The target is cytochrome P450 51 from Gammaproteobacteria.

Target sequence: MPSAQADILIHAPIDLVWQVMTDIDNYRQWNPFVEHIECADTPLRLGSDLTLHIHFSNGWQRQEIERITRLEPPAEHAGIKRAALQYMFTGFLHEWNLVRGQRPQLIEQRGVGQTHYHTEETLTGWLSWATPIKQVQDGFERHAAALKARCEALAGQTA

Starting minibinder sequence: NIARKVRTVDRLADAIMRIVRDNRDDDRDRDRDDRDRDRLRDALRRVFVGGGDARFDGLQDAIQMIFMLAPDDRTAKTALLALFAGLAAQ

Predicted complex (target, then binder):
């Protein structure tokens, strides 16, 4: 099963990182992989459909409609502050079991002003073996690095 | 008949590339489109003319190119249907 993942330590408070992750109207300002997002629901909620505009590093572009399946603001879980934003494929590829997947974006507080970001996706379905997983992996790495840069710049402004 | 297979490969590559281009913003990159068409044609040639592992690798490459080139899910569906219709007509 093809899979991609990224991990990065962000030198910013978890509430700030969550605010950047969920401020979907401003993705165009910082995110080179998910270049912008459209959503009919204001505010975002569980089950909202997102139209993601995906830009690959080779210049190719793709729209994906994905549904929010986890929307968990920062809160303590066994003494550790965590948050989760997760969405999944919808549409023909998913409905016909050609390509299925979901992408959690998980953050965890690791200290004062330090947040760990993790994202992953495992692809399944009849055609998952033919997906461009190396380009997806590259995209996850670019996304994570840009989130770090954005959050740290914002945290520096308030320091 | 290799000549017939080569003509089929060319027609299928052109059909798939037309599907992709018709559904993209008109933001010309003709040199990239020509390279993509040639790459797709080479993958399909391995499917139609190659043997053993080359057929599988060619099919994998062709499907992957459709996922990379298609701007959205609906375009990917149409291109995949064209691909599989072309394979079934063999």
């Amino acid at each position: 099963m093809p899979s991609a993942q990224a991990d990065i330590l962000i030198h910013a408070p978890i509430d700030l990182v969550w605010q950047v992750m969920t401020d979907i109207d401003n993705y165009r300002q910082w995110n080179p992989f998910v270049e912008h997002i459209e959503c009919a629901d204001t505010p975002l909620r569980l089950g909202s459909d997102l139209t993601l505009h995906i830009h690959f590093s080779n210049g190719w572009q793709r729209q994906e409609i994905e549904r929010i399946t986890r929307l968990e603001p920062p809160a303590e879980h066994a003494g550790i502050k965590r948050a989760a934003l997760q969405y999944m494929f919808t549409g023909f590829l998913h409905e016909w079991n050609l390509v299925r997947g979901q992408r959690p974006q998980l953050i965890e507080q690791r200290g004062v002003g330090q947040t760990h970001y993790h994202t992953e996706e495992t692809l399944t379905g009849w055609l998952s073996w033919a997906t461009p997983i190396k380009q997806v992996q590259d995209g996850f790495e670019r996304h994570a690095a840009a989130l770090k840069a954005r959050c740290e710049a914002l945290a520096g402004q308030t320091a | 008949n290799i000549a017939r297979k080569v003509r089929t490969v060319d027609r299928l590559a052109d059909a798939i590339m037309r599907i992709v281009r018709d559904n993209r913003d008109d933001d010309r990159d003709r040199d990239r489109d020509d390279r993509d068409r040639d790459r797709l044609r080479d993958a399909l040639r391995r499917v139609f003319v190659g043997g053993g592992d080359a057929r599988f690798d060619g099919l994998q490459d062709a499907i992957q190119m459709i996922f990379m080139l298609a701007p959205d899910d609906r375009t990917a569906k149409t291109a995949l249907l064209a691909l599989f219709a072309g394979l079934a007509a063999q």

All structures and binding changes here are computed predictions, not laboratory measurements.

## Step 1: D72N

Problem: Would the D72N variant outcompete the starting design for the target?

Solution: Yes, by a large predicted margin, and it becomes the working design. The binder's loop residue 72 only grazes target Arg62 and Gln63, as either aspartate or asparagine. Elsewhere, binder Arg32 loses its hydrogen bond to the backbone of target Asn58. The change removes a negative charge, but the contacts do not explain the gain.

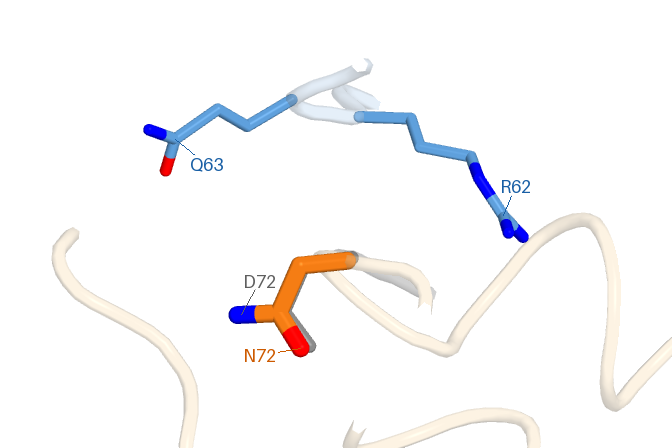
D72N beside target Arg62 and Gln63, with the old side chain gray, the new one orange and target residues blue. Dashes in these pictures mark polar contacts in a single prediction; the text goes by what most predictions agree on, which may be fewer bonds.

## Step 2: Q64S/L69M

Problem: What does Q64S/L69M do to binding?

Solution: It strengthens predicted binding, and both changes are kept. In the binder's third helix, Gln64 touches target Pro132 and hydrogen-bonds to the Thr131 backbone; the shorter serine bonds to the Ala130 backbone instead. Met69, like the leucine before it, rests on target Trp60, which binder Arg24 now also reaches. Neither change can be credited alone.

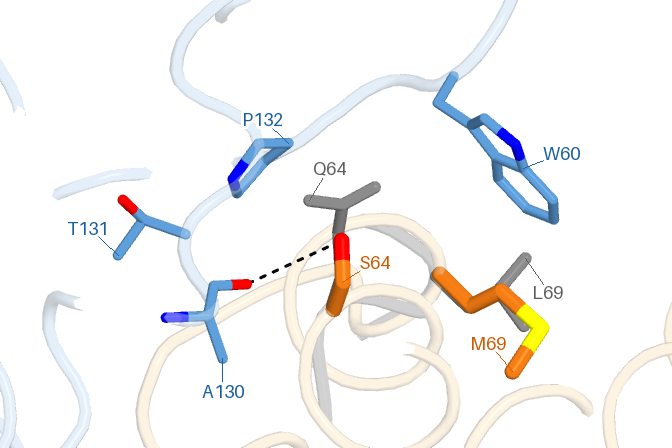
Q64S/L69M with target Trp60, Ala130, Thr131 and Pro132.

## Step 3: S64V

Problem: Does the S64V variant lose affinity for the target?

Solution: Yes, the predicted loss is large, so Ser64 stays. Valine lacks the hydroxyl that lets serine bond to target Ala130, and its branched shape may crowd the target backbone. This is tentative, since the variant yields no reliable bound structure.

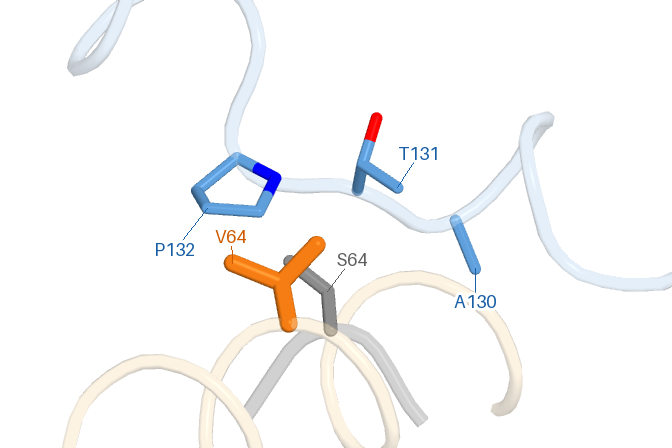
S64V near target Ala130, Thr131 and Pro132.

## Step 4: L80E

Problem: Could you tell me whether L80E makes this a weaker binder?

Solution: Yes, it is predicted to be much weaker, and is discarded. Leu80, in the binder's fourth helix, lies against target Leu127. With glutamate, the complex cannot be modelled with confidence. A charge is probably costly to bury against this hydrophobic surface.

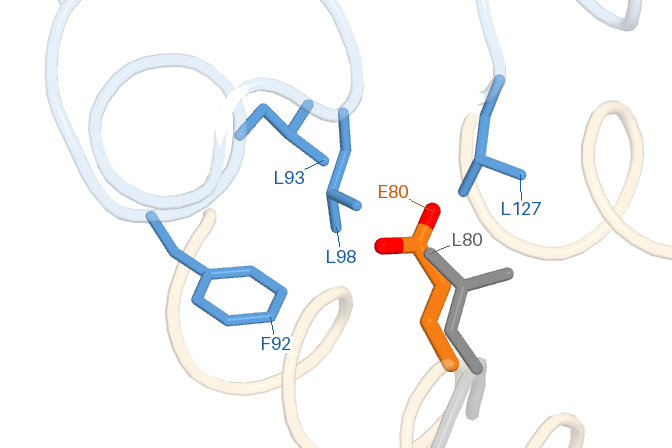
L80E near target Phe92, Leu93, Leu98 and Leu127.

## Step 5: I63A/L80W

Problem: Does I63A/L80W weaken binding to the target?

Solution: Yes, greatly in the prediction, so neither change is kept. Binder Ile63, in the third helix, touches target Leu127, Trp129 and Ala130; alanine no longer reaches Leu127. Trp80 retains Leu127 and adds target Val99. Other contacts shift too, with binder Phe67 leaving target Leu93. Shrinking one hydrophobic residue while enlarging another may spoil the fit, though either could be responsible.

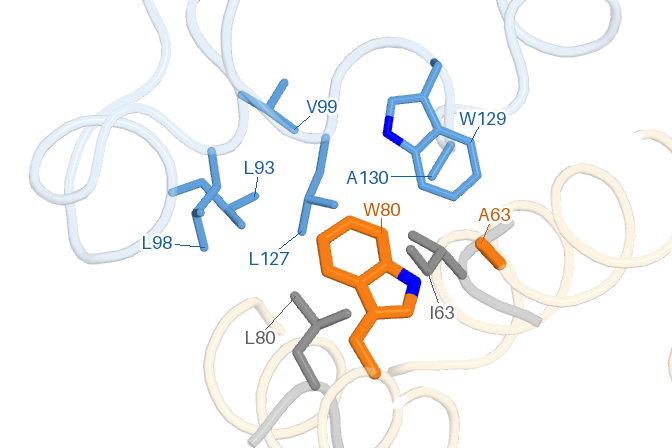
I63A/L80W with target Leu93, Val99, Leu127, Trp129 and Ala130.

## Step 6: K77E

Problem: Would the K77E variant outcompete the working design?

Solution: No, it is predicted to lose by a wide margin, and is dropped. Lysine and glutamate at this fourth-helix position both lean on target Phe92, although binder Ile63 loses touch with target Leu127. A negative charge may be unwelcome beside the aromatic ring, or may repel the binder's own Asp73, one turn away.

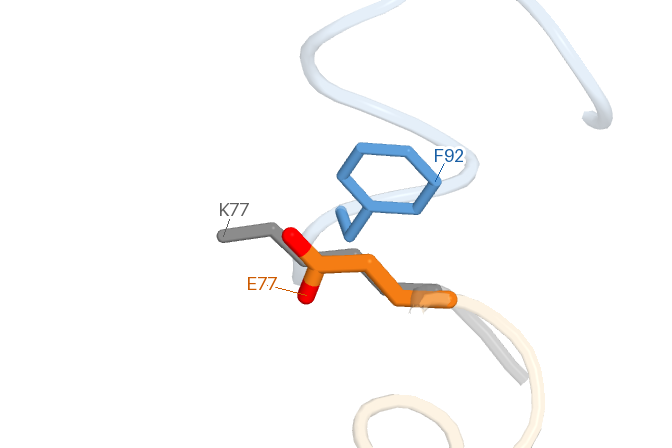
K77E beside target Phe92.

## Step 7: K77S

Problem: What does K77S do to binding?

Solution: Nothing notable; predicted binding holds steady, and Lys77 stays. Serine still touches target Phe92. The contact between binder Ile63 and target Leu127 disappears here too, so its loss is unlikely to explain step 6. Glutamate's negative charge is a likelier cause than the absence of lysine.

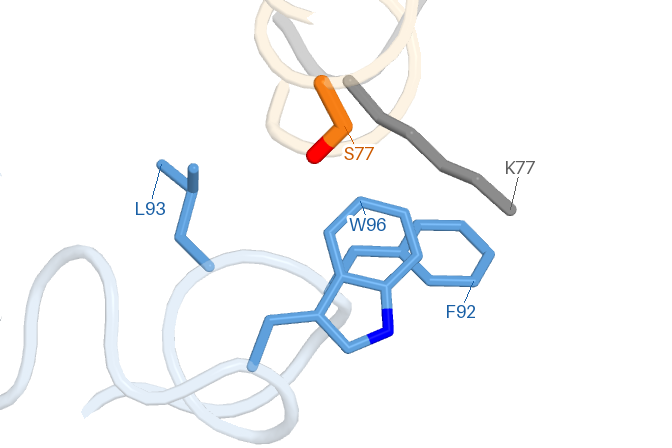
K77S near target Phe92, Leu93 and Trp96.

## Step 8: D36A

Problem: Does the D36A variant lose affinity for the target?

Solution: No, it gains predicted affinity and becomes the working design. Position 36, in the binder's second helix, sits against target Trp60 before and after. Alanine favors helices and probably suits the ring better than a charged group does. Binder Arg24 and Arg32 also gain hydrogen bonds to the backbones of target Gln61 and Gly59, respectively, and binder Asp26 meets Gln61.

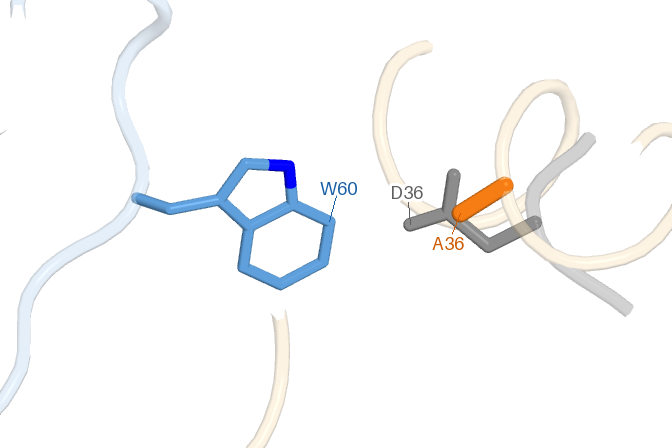
D36A beside target Trp60.

## Step 9: R24H/K77E

Problem: Can you say whether R24H/K77E makes this a weaker binder?

Solution: Yes, it is modelled as weaker, and the pair is set aside. In a binder loop, His24 keeps arginine's contact with target Trp60 but loses the bond to the Gln61 backbone. Binder Val20 also meets Trp60, and Glu77 remains on target Phe92. Given step 6, K77E could account for the decline by itself.

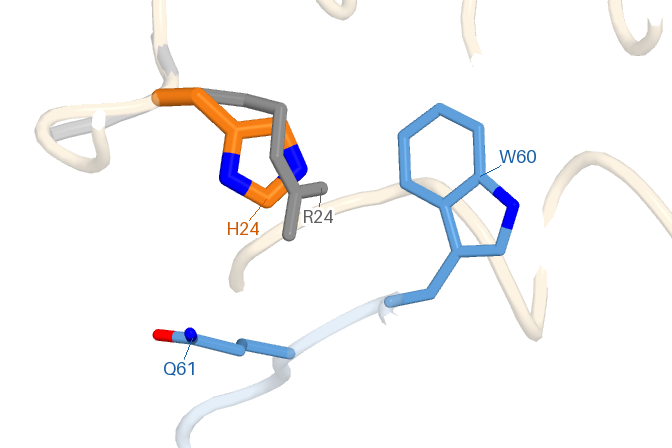
R24H with target Trp60 and Gln61.

## Step 10: Q60R/K77E

Problem: Does Q60R/K77E weaken binding to the target?

Solution: Yes, the computed drop is large, and neither change is retained. Binder Gln60, in the third helix, lies against target Trp129 and Ala130 and hydrogen-bonds to the Trp129 backbone. A longer, charged arginine may not fit there. However, no dependable bound structure emerges, and the accompanying K77E prevents blaming arginine alone.

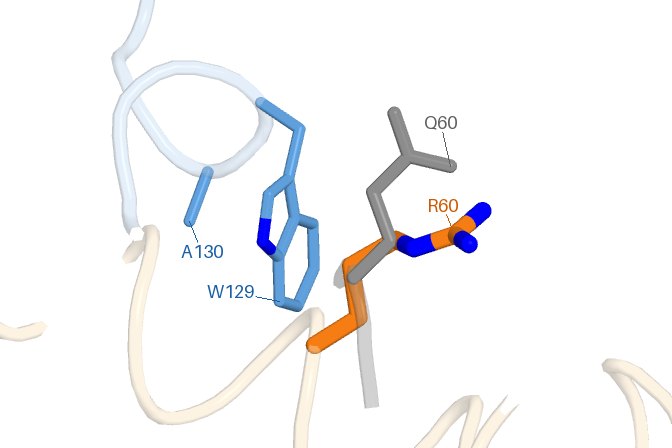
Q60R near target Trp129 and Ala130.

## Step 11: M68L

Problem: Would the M68L variant outcompete the working design?

Solution: Plausibly not; they are predicted to be evenly matched, so Met68 stays. At this third-helix position, both side chains nestle among target Phe56, Trp60, Pro132 and Gln135. The site appears to accept either hydrophobic shape.

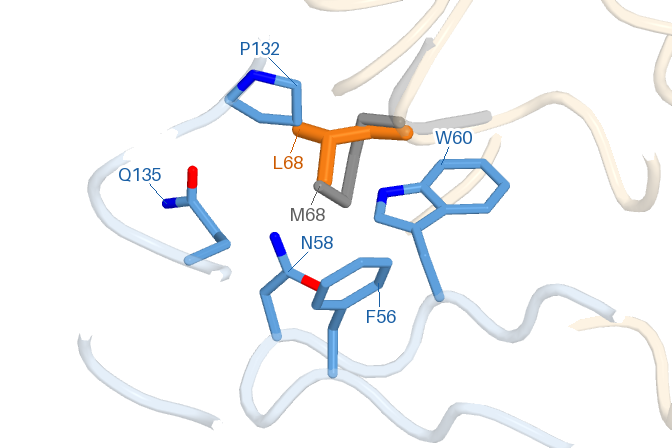
M68L among target Phe56, Asn58, Trp60, Pro132 and Gln135.

## Step 12: K77E

Problem: What does K77E do to binding now that the working design carries Ala36?

Solution: It weakens predicted binding, plainly though less than in step 6, and is again dropped. Contact with target Phe92 persists, pointing once more to charge rather than lost packing. Since step 9 shows a comparable decline, there is no clear evidence against R24H itself.

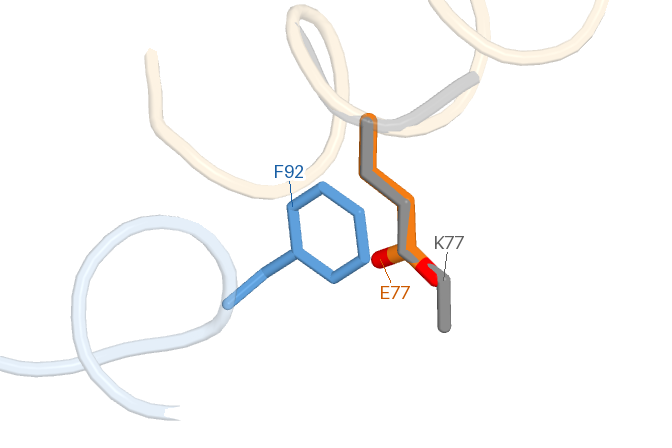
K77E next to target Phe92.

## Step 13: M68L/A76L

Problem: Does the M68L/A76L variant lose affinity for the target?

Solution: No, predicted affinity is preserved, but the pair is not adopted. Leu68 keeps methionine's partners. In the fourth helix, Ala76 only brushes target Arg62, whereas leucine reaches target Phe92 and Leu93. Binder Asp73 gains a salt bridge to Arg62, while binder Ser64 loses its bond to target Ala130, among other shifts. As M68L alone is neutral, A76L seems to trade contacts without net benefit.

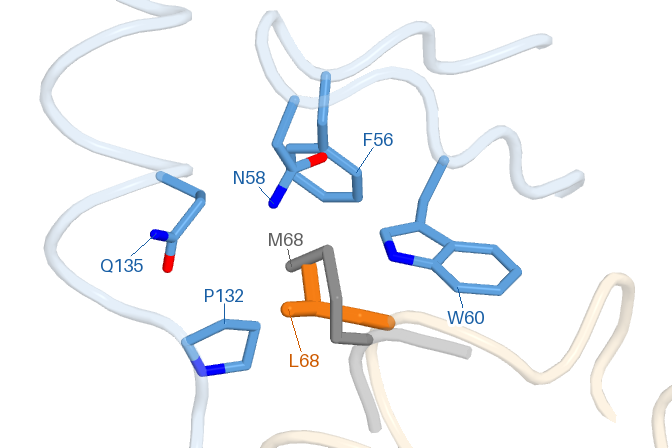
M68L with target Phe56, Asn58, Trp60, Pro132 and Gln135.

## Step 14: Q90A

Problem: Might you tell me whether Q90A makes this a weaker binder?

Solution: Not weaker, just about equivalent in the prediction, and Gln90 stays. This is the binder's terminal residue, and neither side chain makes lasting contact with the target. Binder Asp26 slips off target Gln61 at no evident cost.

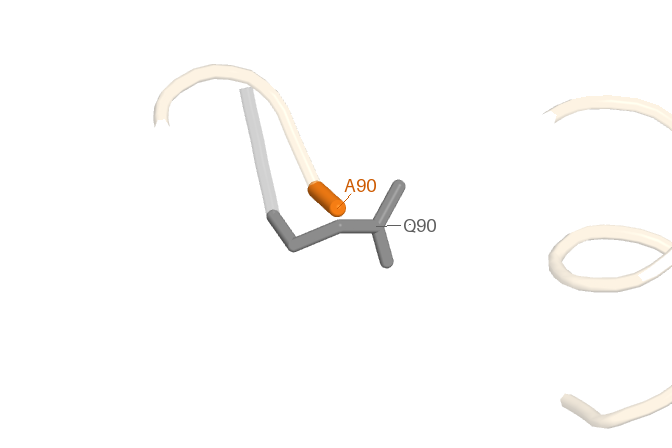
Q90A, with no target residue close enough to be drawn.

## Step 15: L80M

Problem: Does L80M weaken binding to the target?

Solution: Yes, predicted binding is weaker, so Leu80 stays. Methionine still touches target Leu127, while binder Arg24 loses its bond to the backbone of target Gln61. Hydrophobicity alone seems insufficient; leucine's compact, branched shape may fit better than a flexible chain.

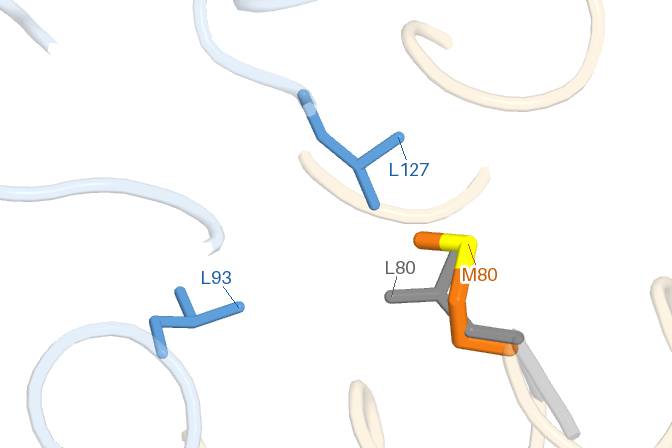
L80M near target Leu93 and Leu127.

## What the target wants

The best design comes from step 8 and carries D36A/Q64S/L69M/D72N. It has a confidently modelled interface and is predicted to bind far better than the starting design.

Final sequence: NIARKVRTVDRLADAIMRIVRDNRDDDRDRDRDDRARDRLRDALRRVFVGGGDARFDGLQDAISMIFMMAPNDRTAKTALLALFAGLAAQ

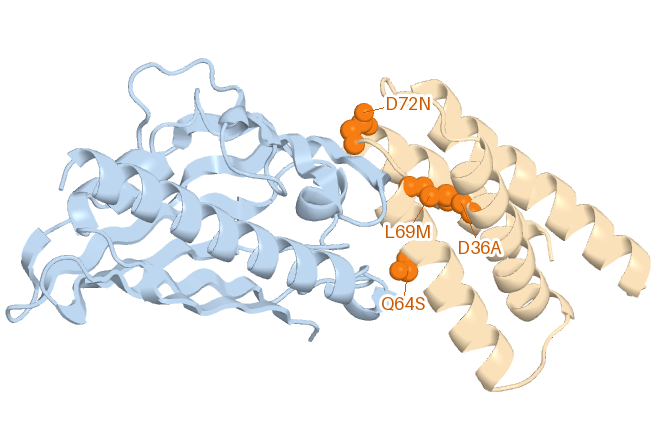
The final complex, with the target pale blue, the binder pale orange and side chains that differ from the start as orange spheres.

The predictions favor a hydrophobic face on the binder's third and fourth helices. Binder Phe56, Leu59 and Ile63 cover target Trp129, Phe67 spans a patch including target Leu93, Val99 and Leu127, and Leu80 and Phe84 also meet Leu127. Of these, only position 80 is varied alone, and leucine fares best. Around target Trp60, the favored binder residues are alanine at 36, methionine or leucine at 68, and methionine at 69, the last tested only alongside Ser64.

Polar binder residues hold the target's backbone: Gln60 at Trp129, Ser64 at Ala130, Asp73 at Phe92 and Leu93, Arg24 at Gln61 and Arg32 at Gly59. The predictions prefer neutral asparagine at binder position 72 and accept lysine or serine at 77. They argue against aspartate at 36 or 72, glutamate at 77 or 80, methionine at 80, valine at 64, and the I63A/L80W combination.